The target is a phage tail assembly protein from Bradyrhizobium.

Target sequence: MADGENLNGTAAEPKPAAAPDDKIRITLDKQVVAHGEKISELVFREPTGADIEAAGVPATIDFSVDPPRIAFNQREMSAMMVQLAGVPPSTIKNLSSQDWINAAWRLSRFFVPRLTI

Starting nanobody, numbered sequentially along the chain: EVQLVESGGGLVQPGGSLTLSCAASGFTISSYIMAWYRQAPGKKRELVAGIFSNGDTIYMDSVKGRFTISRDNAKNSVYLQMNSLRAEDTAVYYCAAIKISFDPDEASKTYWGQGTLVTVSS

All structures and binding effects described here are computed, not measured.

## Mutant 1: I100F

I100F is a poorer predicted binder than its parent, the starting nanobody. In CDR3, I100 packs against target I61, P68, I70 and L115. Phenylalanine trades L115 for target R69, while binder I98, P104 and S108 lose packing contacts, suggesting that the ring displaces the surrounding loop.

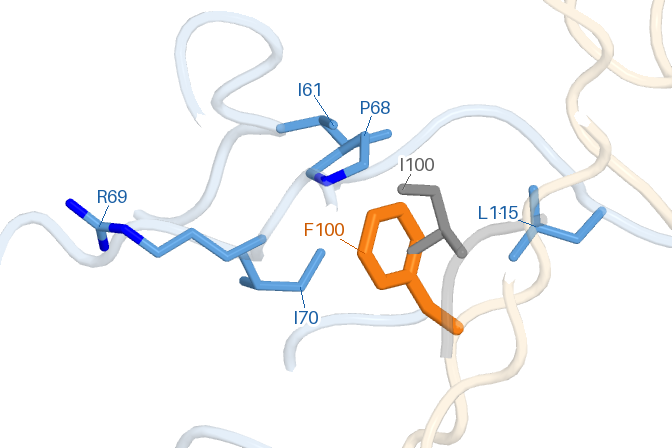
I100F, with the old side chain gray, the new one orange, and target I61, P68, R69, I70 and L115 blue. Here and below, any dashes link polar atoms that lie close in one sampled model; the description keeps to bonds found in a majority of the models.

## Mutant 2: S31Y+F52G+P104G

S31Y+F52G+P104G brings a large predicted loss. In the parent, S31 (CDR1) meets target T116, F52 (CDR2) covers target I61, F63 and P113, and P104 (CDR3) rests on target W105. The mutant cannot be placed reliably. The glycines remove nonpolar surface, a plausible cause, but no substitution is isolated.

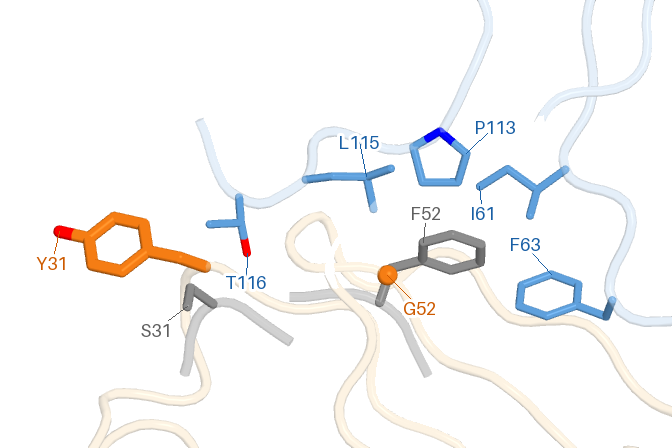
F52G and S31Y with target I61, F63, P113 and T116.

## Mutant 3: S53G+D103S+E106Y

S53G+D103S+E106Y is a better predicted binder and becomes the parent. In CDR2, S53 hydrogen-bonds to the backbone of target R114 and T116, whereas G53 pairs backbone to backbone with target L115. Binder N54 now pairs likewise with target R114, and binder F52 reaches L115. Glycine may let the main chains approach more closely. CDR3 positions 103 and 106 make little or no contact before or after, though they could still contribute.

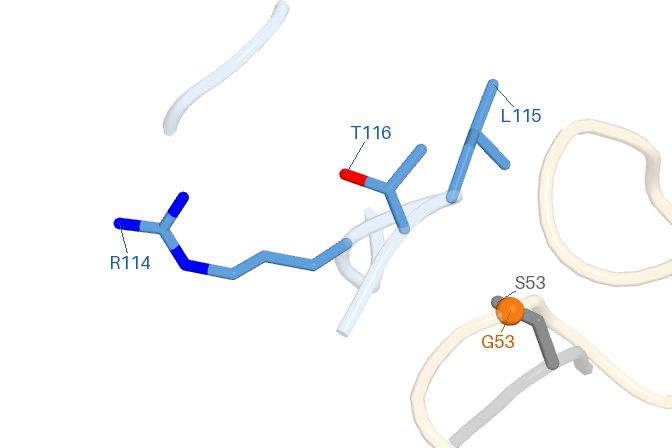
S53G with target R114, L115 and T116.

## Mutant 4: S30Y+F52N+S108K

S30Y+F52N+S108K is a much poorer predicted binder. Binder S30 is peripheral, but F52 lies against target I61, P113 and L115, and binder S108 in CDR3 touches target P67 and hydrogen-bonds to the P68 backbone. No dependable pose emerges, and disruption at either site could be responsible.

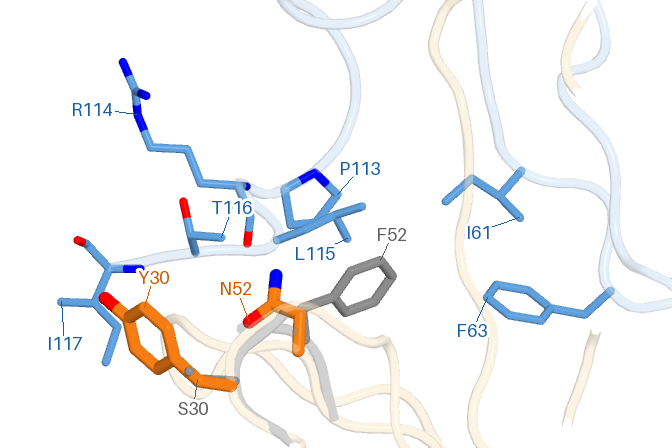
F52N and S30Y laid onto the parent's pose, with target I61, F63 and P113 to I117.

## Mutant 5: S30R+I100W+F102S

A large predicted loss follows S30R+I100W+F102S. In the parent's CDR3, I100 contacts target I61, P68 and I70, while F102 sits among target I70, S108, R109, V112 and L115. The mutant's binding mode is unresolved. Crowding at 100 and removal of the ring at 102 are both plausible causes.

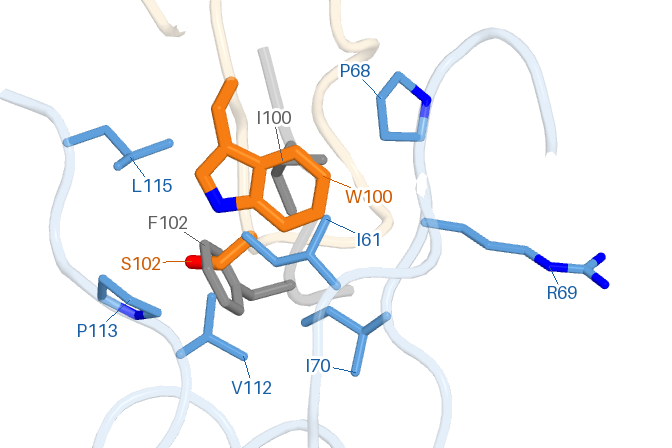
I100W and F102S with target I61, P68, I70, V112 and L115.

## Mutant 6: S31G+G53Y+I98T

S31G+G53Y+I98T gives a far poorer predicted binder, with no credible complex. Binder S31 only grazes the target, but G53 pairs with target L115 and I98 packs against target F63 and P68. Tyrosine may obstruct the backbone pairing, and threonine may suit the nonpolar patch less well.

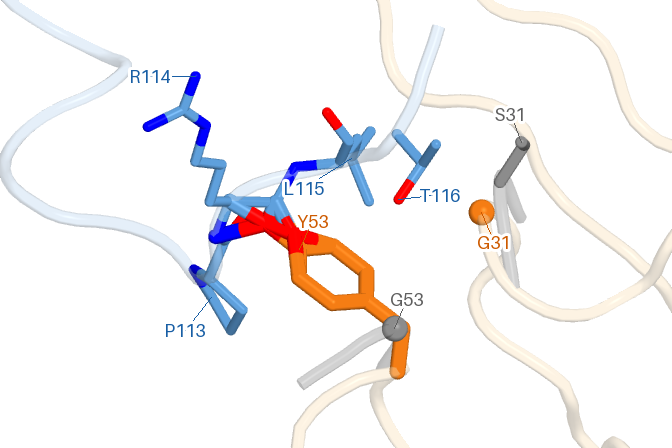
G53Y and S31G with target P113 to T116.

## Mutant 7: F52K

F52K alone causes a large predicted loss. Lysine keeps target P113 and hydrogen-bonds to its backbone, but gives up target I61 and L115. The pose shifts: binder L47 and I58 meet target I117, and binder G53 and N54 lose their backbone pairing. The aromatic ring apparently seats CDR2 on a hydrophobic surface that a flexible, charged chain fits badly.

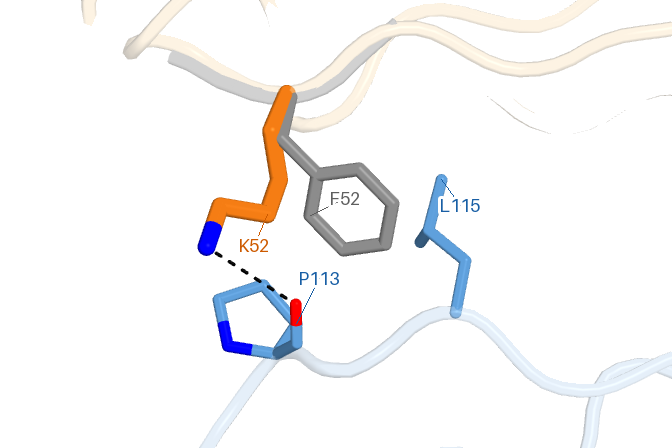
F52K with target P113 and L115, the parent laid onto the new pose.

## Mutant 8: G53D+I58F+S103D

G53D+I58F+S103D is a poorer predicted binder. D53 contacts target L115 and bonds to the T116 backbone, but the main-chain pairing of binder residues 53 and 54 disappears. Binder position 58 retains target F63, and 103 remains marginal. The lost pairing is a likely, though unisolated, explanation.

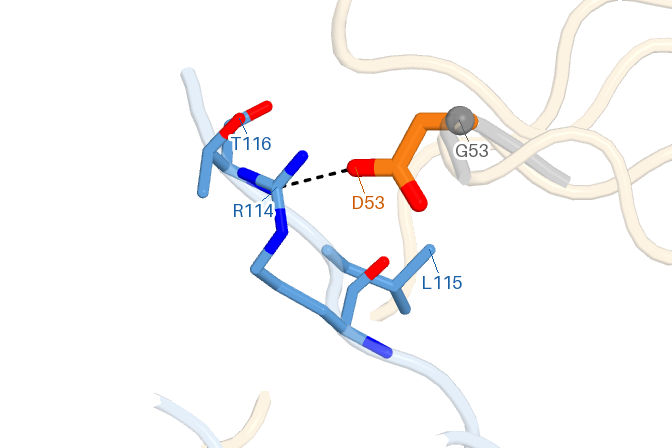
G53D with target R114, L115 and T116, the parent laid onto the new pose.

## Mutant 9: N54S

N54S yields a predicted gain and is carried forward. Like asparagine, serine at this CDR2 position packs against target R114 and pairs with its main chain. It also adds a side-chain hydrogen bond to that backbone, so the short hydroxyl probably reinforces the existing arrangement.

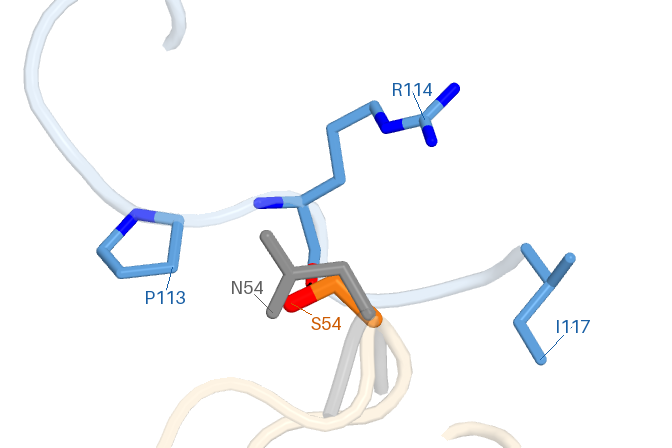
N54S with target P113, R114 and I117.

## Mutant 10: Y32L

Y32L leaves predicted binding about the same, and the parent is kept. In CDR1, Y32 has no consistent partner, whereas leucine reaches target L7. Binder F27 and T28 also engage target L7 and N8, respectively. These additions may be offset as binder F52 loses target L115 and binder I100 exchanges target I70 for R69.

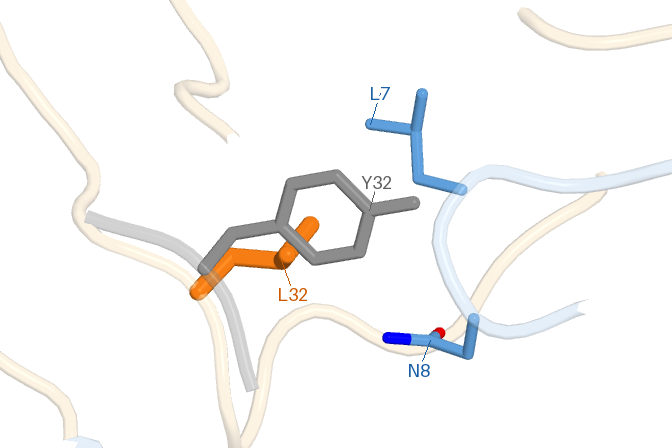
Y32L with target L7 and N8, the parent laid onto the new pose.

## Mutant 11: G53S

The reversion G53S is a predicted loss. In this parent, G53 only brushes target R114 and L115. Serine packs against L115 and hydrogen-bonds to the target backbone from R114 to T116, so the contacts do not explain the result. Glycine may allow a more favorable CDR2 conformation.

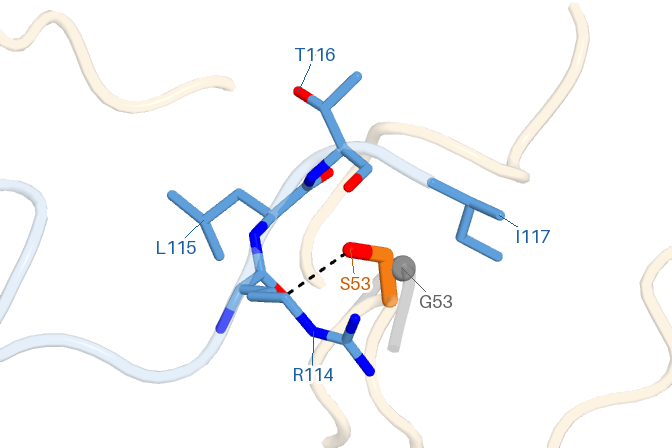
G53S with target R114 to I117.

## Mutant 12: S108Y

S108Y makes a much poorer predicted binder. Binder S108 lies against target P67 and bonds to the P68 backbone, while the mutant finds no convincing pose. This close approach probably leaves too little room for a large side chain, which also fits the loss with lysine in mutant 4.

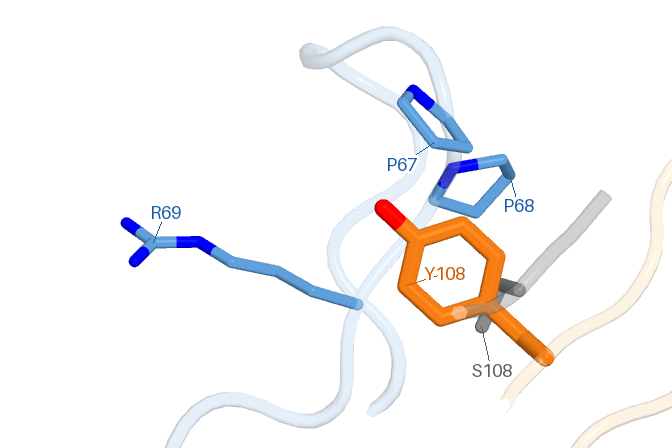
S108Y with target P67, P68 and R69.

## Mutant 13: I98F

I98F results in a predicted loss. Both side chains contact target F63 and P68, but with phenylalanine, binder S108 loses its hold on target P67 and P68. The extra bulk seems to push a neighboring part of CDR3 away.

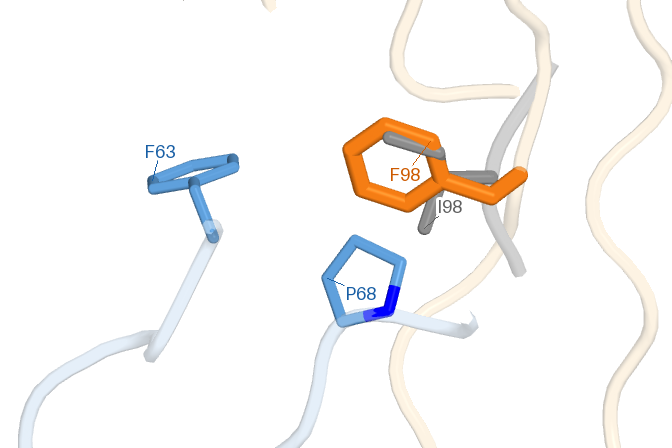
I98F with target F63 and P68.

## Mutant 14: Y32L+D56S+T110A

Y32L+D56S+T110A is a better predicted binder and replaces the parent. L32 reaches target L7, and S56 in CDR2 preserves the contact with target P113. In CDR3, A110 exchanges a hydrogen bond to target D66 for packing on P67, while framework Y37 gains a bond to the target F63 backbone. Y32L was neutral alone, so the gain presumably needs at least one of the other substitutions.

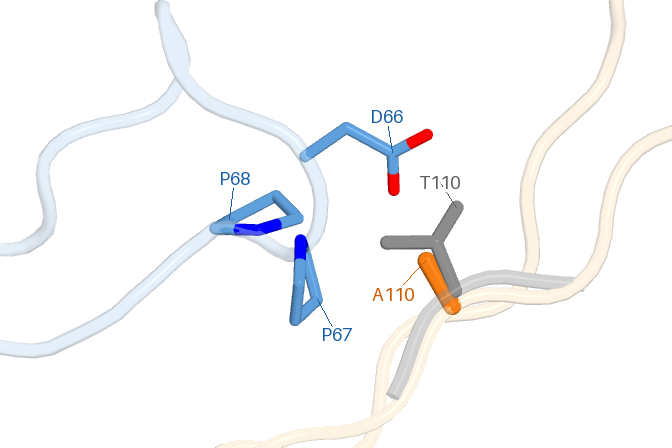
T110A with target D66, P67 and P68, the parent laid onto the new pose.

## Mutant 15: G53S+S101P+A110T

G53S+S101P+A110T produces a large predicted loss. S53 bonds to the target R114 backbone, T110 regains target D66 in place of P67, and CDR3 position 101 stays marginal. However, binder S54 loses its main-chain pairing, framework Y37 its bond to target F63, and framework R45 its salt bridge with D66. G53S is unfavorable alone and may account for part of the effect.

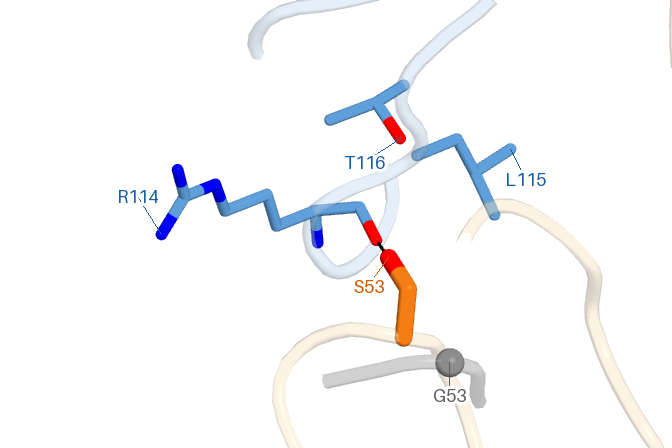
G53S with target R114, L115 and T116.

## Mutant 16: T28I+I98L+S108Y

T28I+I98L+S108Y is a far poorer predicted binder and cannot be positioned with confidence. In the parent, the T28 backbone bonds to target N8, I98 meets target F63 and P68, and S108 holds target P67 and P68. S108Y was very costly alone, so little can be inferred about its companions.

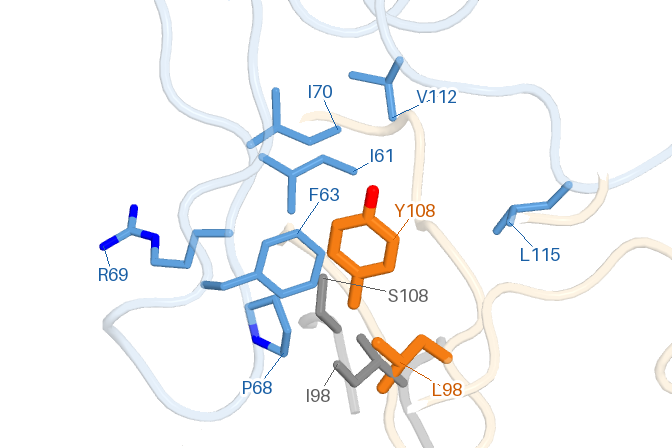
S108Y and I98L with target I61, F63, P68 and R69.

## Mutant 17: I58V+Y106L+S108K

With I58V+Y106L+S108K, the predicted loss is large. The parent's I58 contacts target F63, and its Y106 only skims target A11 and E13. The mutant lacks a reliable pose, like every variant with a large residue at binder position 108, making S108K the likeliest cause.

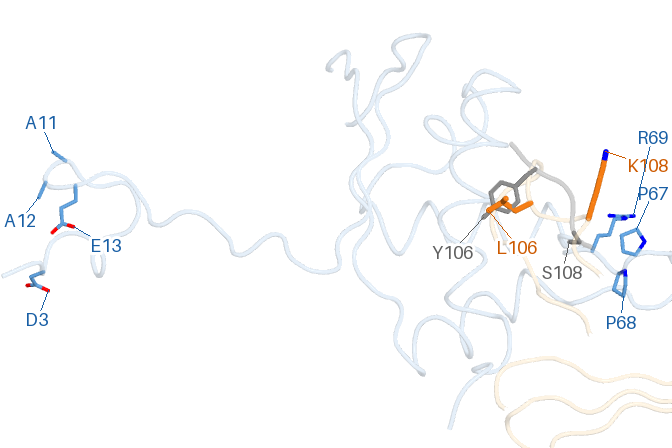
S108K and Y106L with target A11, E13, P67 and P68.

## Best design and what the target favors

Mutant 14 is the best design, a far better predicted binder than the start, with a confidently modelled interface. It carries Y32L+S53G+N54S+D56S+D103S+E106Y+T110A.

Final sequence: EVQLVESGGGLVQPGGSLTLSCAASGFTISSLIMAWYRQAPGKKRELVAGIFGSGSTIYMDSVKGRFTISRDNAKNSVYLQMNSLRAEDTAVYYCAAIKISFSPDYASKAYWGQGTLVTVSS

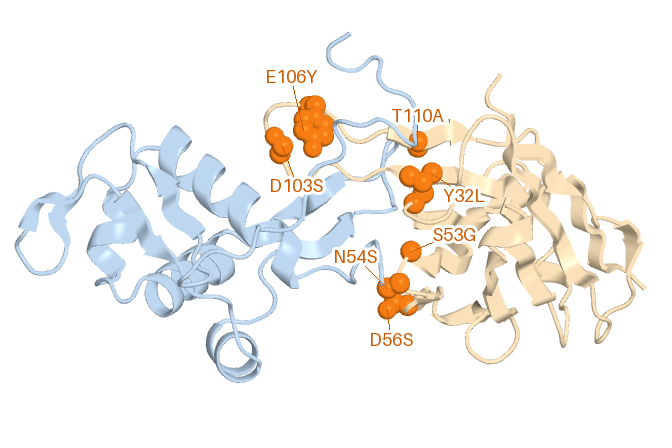
The final complex, with the target pale blue, the binder pale orange and side chains that differ from the start as orange spheres.

The predictions favor hydrophobic coverage of target I61, F63, P68, I70, P113 and L115. The binder supplies it with aromatic F52 and F102 and aliphatic I33, L47, I58, I98 and I100. Size matters here, since isoleucine outperforms phenylalanine at both 98 and 100.

Where the binder meets the target's backbone, small residues are favored: glycine at 53 and serine at 54 beside target R114, and serine at 108 beside target P67 and P68. In the best model, framework Y37 bonds to target F63, framework R45 and W112 engage target D66, and binder F27, L32 and Y111 cover target L7, although none of these is shown to help on its own.

The predictions argue against lysine at binder position 52, replacing G53, and added bulk at 98, 100 or especially 108.